# Fitting a minibinder to ribonuclease H

The binder covers a surface of bacterial ribonuclease H that runs from a cluster of asparagines, across tyrosine and tryptophan rings, to an arginine-rich helix and loop. It is a 65-residue minibinder that meets this surface mainly through its first helix.

Target sequence: MSANLPHVVIYTDGACDPNPGPGGWAALLHYQGHERILTGSESSTTNNRMELTAAIQALQSLERPYRVDLYTDSAYLQKGITEWLPRWRARQWKRRGGSLANIELWQALDIAAQQHQVSWHWLRGHAGNRYNQRVDQLARQALMGRAPNEGCVPTDRPVGQRAAAEEVRNN

Starting binder: QDLAIDFIDALDELKINIENGASEAALQKYIKQLEEMLEQFGPKEKEIMEKKLEKVKKKVEEALQ

Predicted complex (target, then binder):
């Protein structure tokens, strides 16, 4: 009965300025008219790592299987999901000409995505999508240290244990 | 064959990092990795791949101006 999974719409983005340097990430999850926001930051990272982290955290926050429509303007995620990941998986994550960048995050994303029925939607940057613009702003706010409270998302652990129970109103 | 695919994938990663505004030091690390891969090709393939890398290296120079 996989066709009857609950449906969630997710927008993700990452930011890093300078790159490499301080970074932030954000995910917007929309489920049954409610919105949930996830954010985090890292003091020394890259844009690509923040884009991966946002998608991983969003998918891991789901405590049961969902039908997921995931939106991002990340060319890195697009290239990895559509072209690189299938080849890397078939080759047991090995490459003859050097190490695979961000392999641990790609493996985590692959595992997290396999828990759900994910449809990826690749947005063009500056395409006017209101939710993508908002998640970009949230990622930049996290980067600047403007997240509320002194608690940061643990850098070595996903925040998925709270995502299903928390709701944030779209203001 | 696999080396050629791996080279093109790494070259695409470099292009993405140019678009993401990566630092000169970060971009040079990608270039160094690609140059090390070039030495693993036979002469005909190395010539082809070197031209592809040089085209992207020009984009790196333009982005850093």
């Amino acid at each position: 009965m996989s066709a009857n999974l609950p449906h969630v719409v997710i927008y993700t983005d990452g930011a890093c300025d300078p790159n490499p340097g301080p970074g932030g990430w954000a995910a917007l999850l929309h489920y049954q008219g409610h919105e949930r926001i996830l954010t985090g930051s890292e003091s020394s990272t890259t844009n690509n790592r923040m884009e991966l982290t946002a998608a991983i955290q969003a998918l891991q926050s789901l405590e049961r299987p969902y039908r997921v429509d995931l939106y991002t303007d990340s060319a890195y995620l697009q290239k990895g999901i559509t072209e690189w990941l299938p080849r890397w998986r078939a080759r047991q994550w090995k490459r003859r000409g050097g190490s695979l960048a961000n392999i641990e995050l790609w493996q985590a994303l692959d595992i997290a995505a396999q828990q759900h029925q994910v449809s990826w939607h690749w947005l063009r940057g500056h395409a006017g999508n209101r939710y993508n613009q908002r998640v970009d702003q949230l990622a930049r706010q996290a980067l600047m240290g403007r997240a509320p409270n002194e608690g940061c998302v643990p850098t070595d652990r996903p925040v998925g244990q709270r995502a299903a129970a928390e709701e944030v109103r779209n203001n | 064959q696999d080396l050629a695919i791996d080279f093109i994938d790494a070259l695409d990663e470099l292009k993405i990092n140019i678009e993401n505004g990566a630092s000169e030091a970060a971009l040079q690390k990608y270039i160094k990795q690609l140059e090390e891969m070039l030495e693993q090709f036979g002469p005909k393939e190395k010539e082809i791949m070197e031209k592809k890398l040089e085209k992207v290296k020009k984009k790196v120079e333009e982005a850093l101006q």

All structures and binding changes here are computed, not measured. Each round mutates the working design, the best so far, and only improvements are carried forward.

## 1. Y30M

Binder Tyr30, in helix 2, has no steady contact with the target. How well does the binder bind after Y30M?

Result: Better than before, the model predicts, so Y30M is kept. Met30 makes no lasting contact either, leaving the gain unexplained.

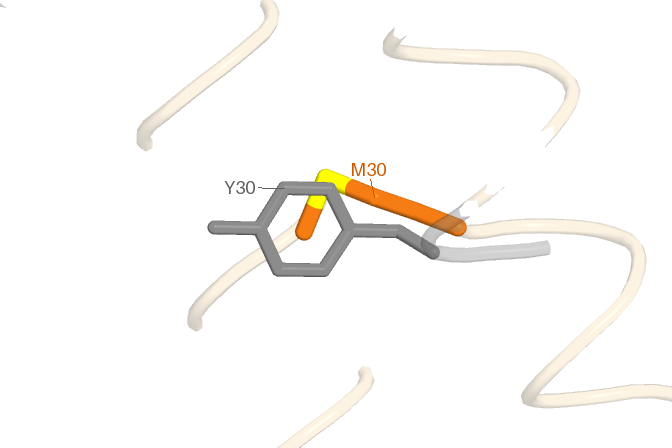
Y30M, with the old side chain gray and the new one orange; target residues, blue elsewhere, are too distant to draw. Only one of the repeated predictions is pictured each time, with dashes for its possible hydrogen bonds; the text follows the consensus of the predictions, so the two can differ.

## 2. A22L

Binder Ala22, in the loop after helix 1, grazes target Asn19. Would you expect A22L to destabilise the complex?

Result: Yes, severely, according to the prediction. The variant cannot be placed reliably on the target, so the cause is unclear.

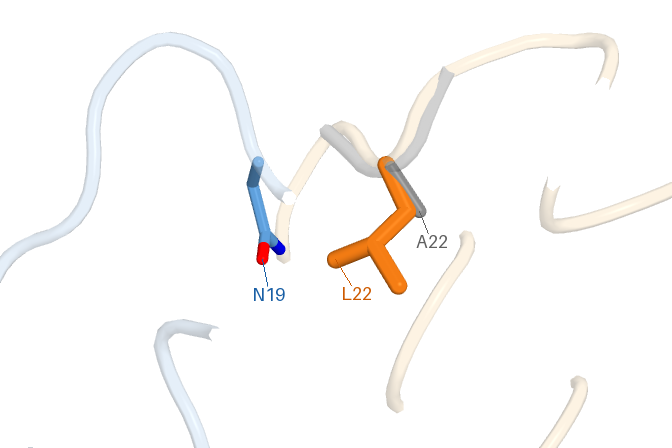
A22L beside target Asn19, overlaid on the earlier design's pose.

## 3. D9I

Binder Asp9, in helix 1, rests against and hydrogen-bonds to target Trp84, and forms a salt bridge with target Arg87. How does D9I compare with the working design?

Result: It is predicted to fall far short. No convincing binding arrangement emerges. Isoleucine can make neither polar bond, and perhaps nothing in this sequence compensates.

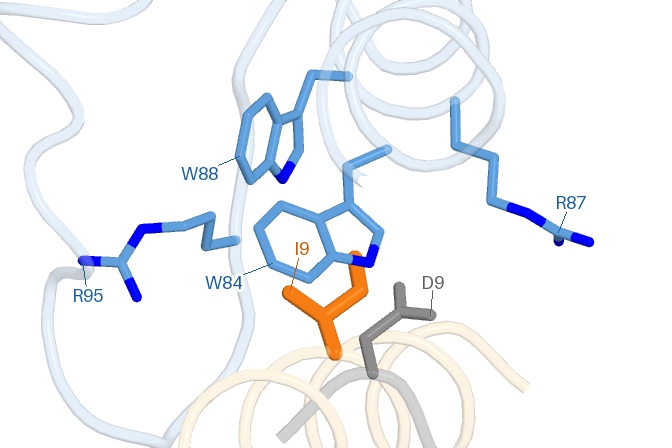
D9I among target Trp84, Arg87, Trp88 and Arg95.

## 4. L64H

Binder Leu64, in helix 3, makes no lasting target contact. Does L64H raise binding?

Result: No, it lowers predicted binding. His64 also stays out of the interface, so the contacts offer no explanation.

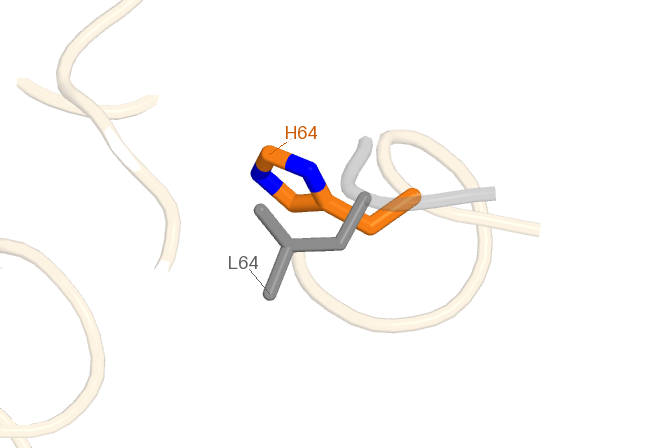
L64H, with no target residue near enough to draw.

## 5. N20S

Binder Asn20, ending helix 1, lies against target Asn47 and hydrogen-bonds to target Asn48, while its backbone bonds to target Asn19. Is N20S an improvement or a regression?

Result: A large predicted regression. The model finds no dependable placement. Serine may be too short to replace the amide's bond to Asn48.

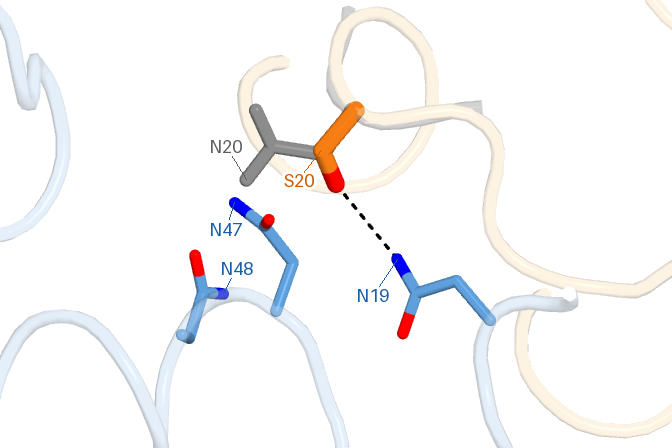
N20S with target Asn19, Asn47 and Asn48.

## 6. A10S

Binder Ala10, in helix 1, just brushes target Arg95. Is the effect of A10S on affinity positive, negative or null?

Result: Strongly positive in the model, and A10S joins the working design. The new hydroxyl hydrogen-bonds to Arg95. Binder Leu3 also settles against target Arg96, and binder Asp6 bonds to the backbone of target Gly97, suggesting that serine helps seat the helix along this loop.

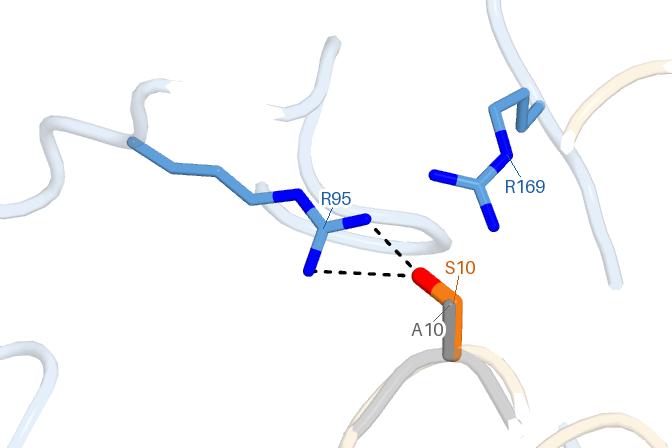
A10S with target Arg95 and Arg169.

## 7. A22L

With Ser10 in place, binder Ala22 still only skims target Asn19. How well does the binder bind after A22L now?

Result: Far less well, by prediction. The complex is again too uncertain to show why.

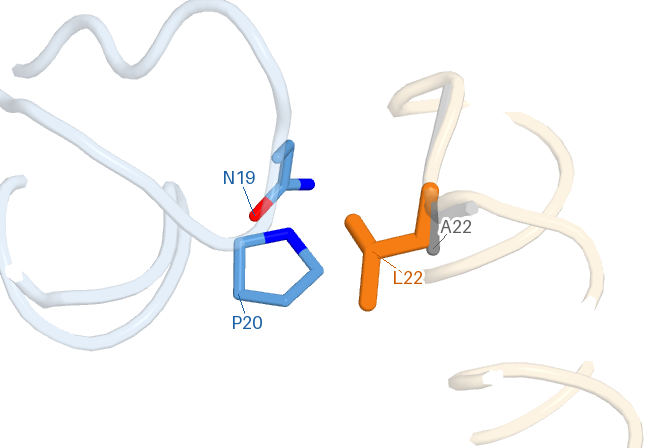
A22L near target Asn19 and Pro20, overlaid on the earlier pose.

## 8. L3F, D9E and S23A

In binder helix 1, Leu3 leans on target Arg96, and Asp9 engages target Trp84 and Arg87. In the binder's loop, Ser23 shares a backbone hydrogen bond with target Asn19. Would L3F, D9E and S23A together destabilise the complex?

Result: Yes, the modelled complex is greatly destabilised. Its geometry is uncertain, and the bulkier ring, longer acid and missing hydroxyl cannot be judged separately.

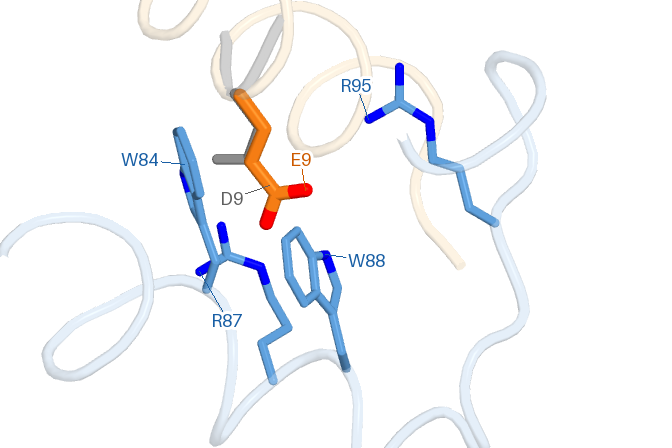
D9E among target Trp84, Arg87, Trp88 and Arg95, overlaid on the earlier pose.

## 9. D2E, D9I and A22L

Binder Asp2, early in helix 1, rests on target Arg91. Binder Asp9 bonds to target Trp84 and Arg87, and binder Ala22 grazes target Asn19. How does combining D2E, D9I and A22L compare with the working design?

Result: It is predicted to do better, and all three are kept. The longer Glu2 forms a salt bridge with Arg91, and its backbone bonds to Arg87. Ile9 lies against Trp84, and Leu22 against target Asn19 and Pro20.

Binder Asp6 now pairs with Arg87, binder Ile16 meets Trp84, and binder Asn17 regains a hydrogen bond to target Asn48. Asp6 loses its bond to target Gly97, and binder Asp12 its packing against target Lys79. D9I and A22L each hurt alone, so context matters: Glu2 and Asp6 may take over Asp9's hold on Arg87.

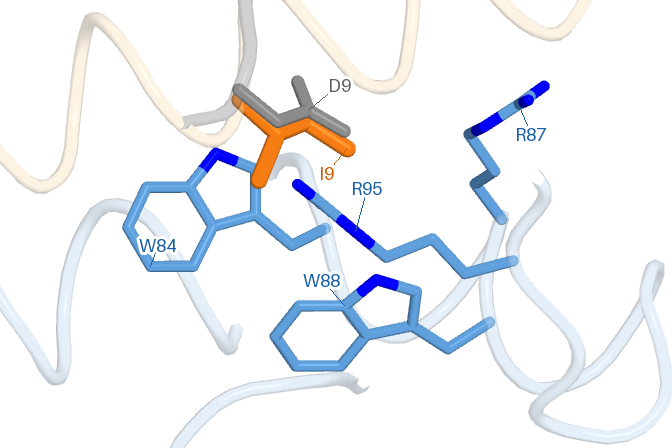
D9I with target Trp84, Arg87, Trp88 and Arg95.

## 10. E2R, I5L and Q40I

Binder Glu2 engages target Arg87 and Arg91, and Ile5, a turn along, lies on Arg87. Binder Gln40, in helix 2, brushes target Arg96. Do E2R, I5L and Q40I raise binding?

Result: No, predicted binding drops sharply. No reliable placement emerges. Arg2 plausibly repels the target's arginines, though the other mutations may contribute.

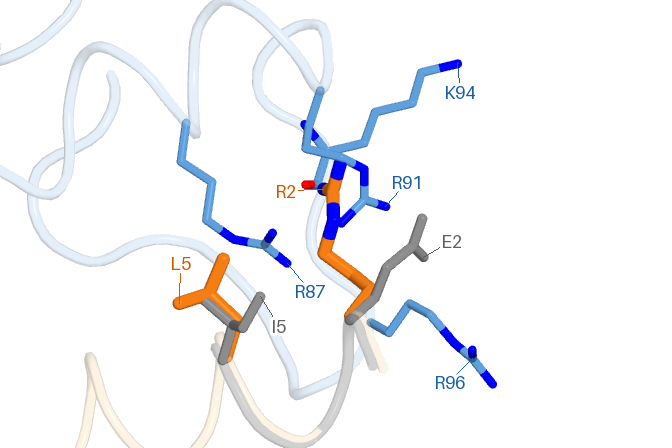
E2R and I5L near target Arg87, Arg91, Lys94 and Arg96, overlaid on the earlier pose.

## 11. N17L

Binder Asn17, in helix 1, hydrogen-bonds to target Asn48. Is N17L an improvement or a regression?

Result: A steep regression in predicted binding. The binder's position becomes uncertain. Leucine is similar in size but cannot form that bond, which probably matters.

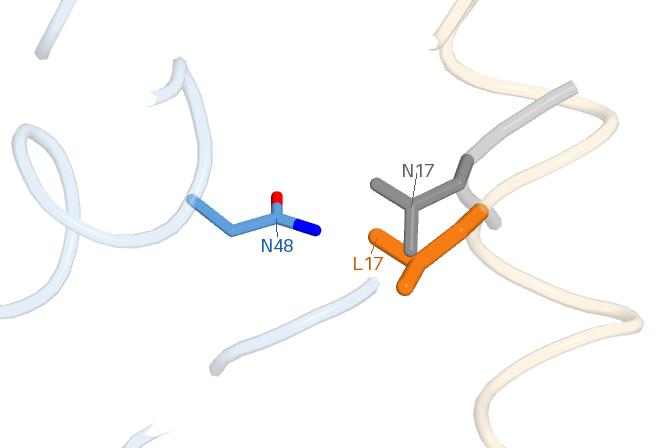
N17L beside target Asn48.

## 12. N17S

N17S replaces the same binder amide, bonded to target Asn48, with a small hydroxyl side chain. Is the effect on affinity positive, negative or null?

Result: Strongly negative, as computed. Ser17 scarcely reaches Asn48. Together with N17L, this suggests the position needs both polarity and length.

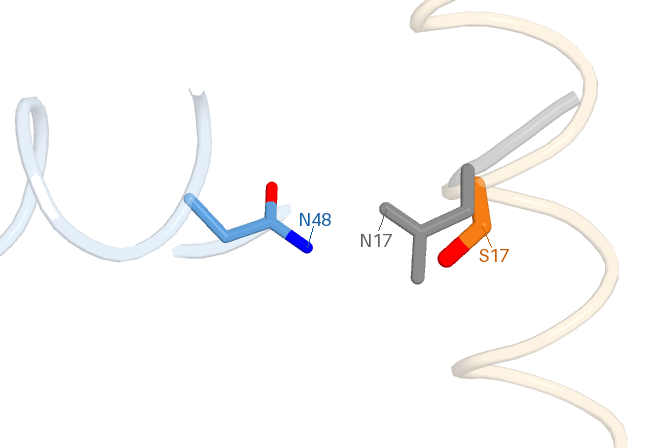
N17S beside target Asn48.

## 13. L22A

Binder Leu22 nestles against target Asn19 and Pro20. How well does the binder bind after L22A?

Result: Less well, the model predicts. Alanine only grazes Asn19, and binder Asn17 loses its bond to target Asn48. Leucine thus appears useful in this sequence, perhaps by steadying the loop, although it hurt in earlier ones.

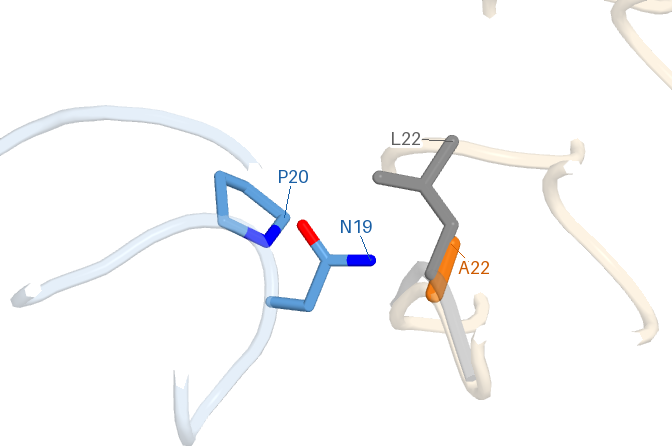
L22A with target Asn19 and Pro20.

## 14. S10L

Binder Ser10 hydrogen-bonds to target Arg95. Would you expect S10L to destabilise the complex?

Result: Yes, predicted stability falls. Leu10 merely brushes target Ser99. Binder Ile9, Glu13 and Met37 gain contact with target Trp88, Tyr76 and Gly98, respectively. However, binder Glu2 and Asp6 lose their bonds to target Arg87, and Asp6 its backbone bond to Arg95. The added packing apparently cannot repay the lost polar bonds.

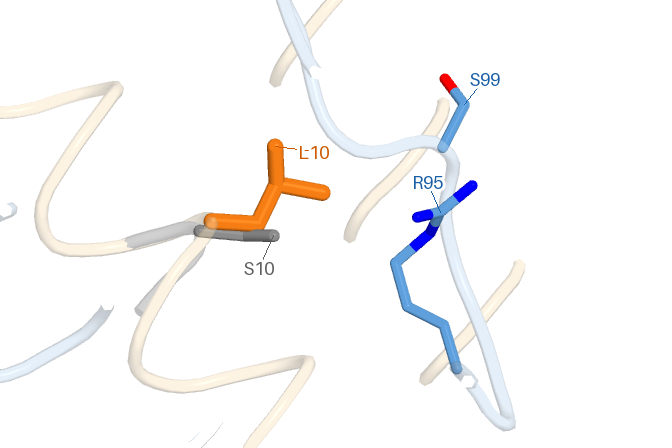
S10L with target Arg95 and Ser99.

## 15. N20L

Binder Asn20 still engages target Asn19, Asn47 and Asn48. How does N20L compare with the working design?

Result: It is predicted to perform far worse. No trustworthy complex emerges. Since serine also fared poorly, this polar patch seems to favor an amide.

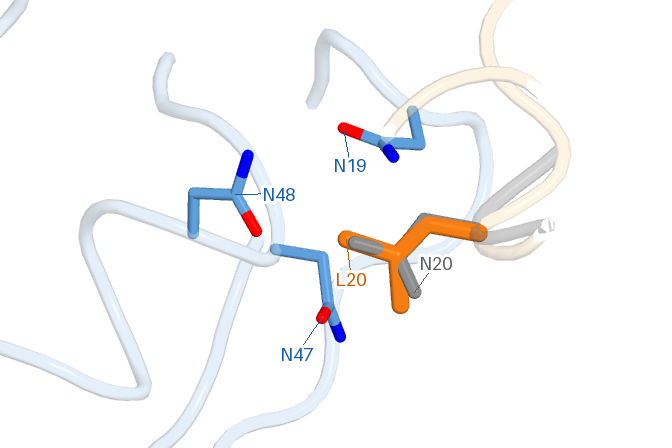
N20L among target Asn19, Asn47 and Asn48, overlaid on the earlier pose.

## 16. D6E, E13V and G21S

In binder helix 1, Asp6 bonds to target Arg87, Arg95 and the Arg96 backbone, while Glu13 rests on target Trp84. The binder's loop residue Gly21 skims target Asn19. Do D6E, E13V and G21S raise binding?

Result: No, they greatly lower predicted binding. The placement is unreliable. A longer acid might disrupt Asp6's bonds, valine weaken the helix, or serine strain the turn, but no single cause is isolated.

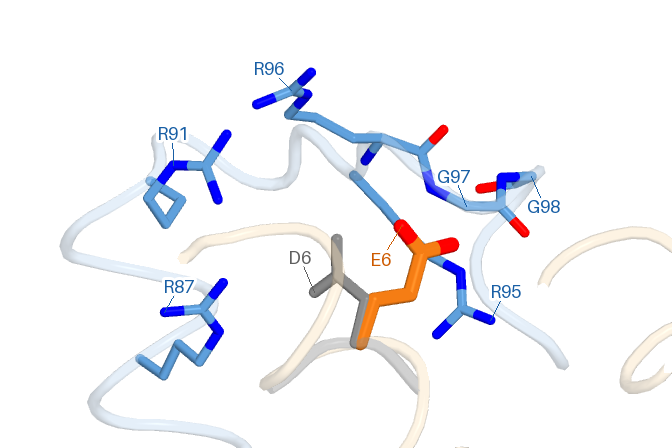
D6E with target Arg87, Arg91, Arg95, Arg96, Gly97 and Gly98, overlaid on the earlier pose.

## 17. L3H, I5G and L22F

Binder Leu3 now grazes target Gly97, binder Ile5 lies on target Arg87, and binder Leu22 covers target Asn19 and Pro20. Are L3H, I5G and L22F together an improvement or a regression?

Result: A predicted regression. Phe22 keeps leucine's partners and adds target Thr46 and Asn171, while binder Ala26 meets Pro20. But His3 only brushes target Arg96, and Gly5 hardly reaches Arg87. Binder Asp6 loses its backbone bond to target Arg95, and binder Met37 leaves Gly97. These losses may outweigh the gains, though the mutations cannot be separated.

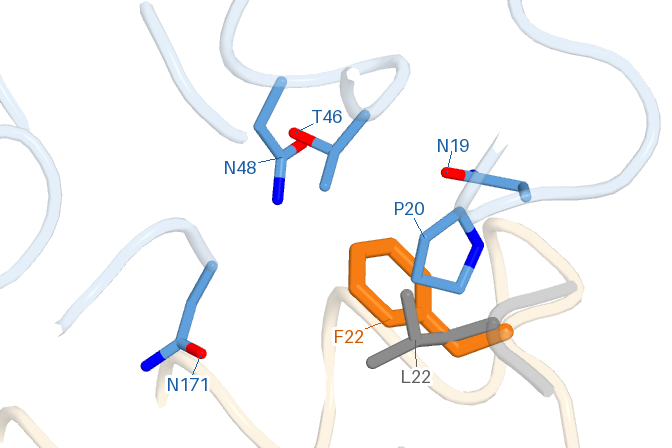
L22F with target Asn19, Pro20, Thr46, Asn48 and Asn171.

## What does this target want from a binder?

The best design comes from round 9 and carries D2E, D9I, A10S, A22L and Y30M. It is predicted to bind far better than the start, with a confidently modelled interface.

Final binder: QELAIDFIISLDELKINIENGLSEAALQKMIKQLEEMLEQFGPKEKEIMEKKLEKVKKKVEEALQ

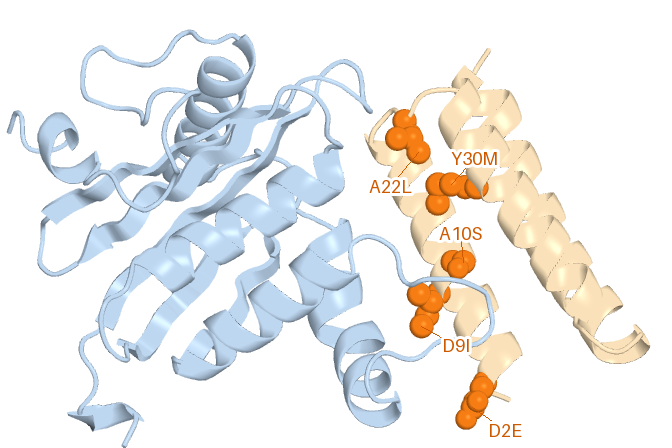
The final complex, with the target pale blue, the binder pale orange and changed side chains as orange spheres.

Facing the target's arginines, the predictions favor acids at binder positions 2 and 6 and a small hydroxyl at 10. Alongside, they favor hydrophobic packing, with binder Ile5 on target Arg87, and binder Ile9 and Ile16 on target Trp84. At the target's asparagine cluster, they favor amides at binder positions 17 and 20, with Leu22 alongside. Ile9 and Leu22 are favored only in the combination that includes Glu2, and the benefit of Met30 remains unexplained.

The predictions argue against serine or leucine at 17 and 20, against leucine at 10 and, less certainly, against positive charge at 2 or glycine at 5. Across this surface, they discourage trading polar bonds for extra packing unless other bonds take their place.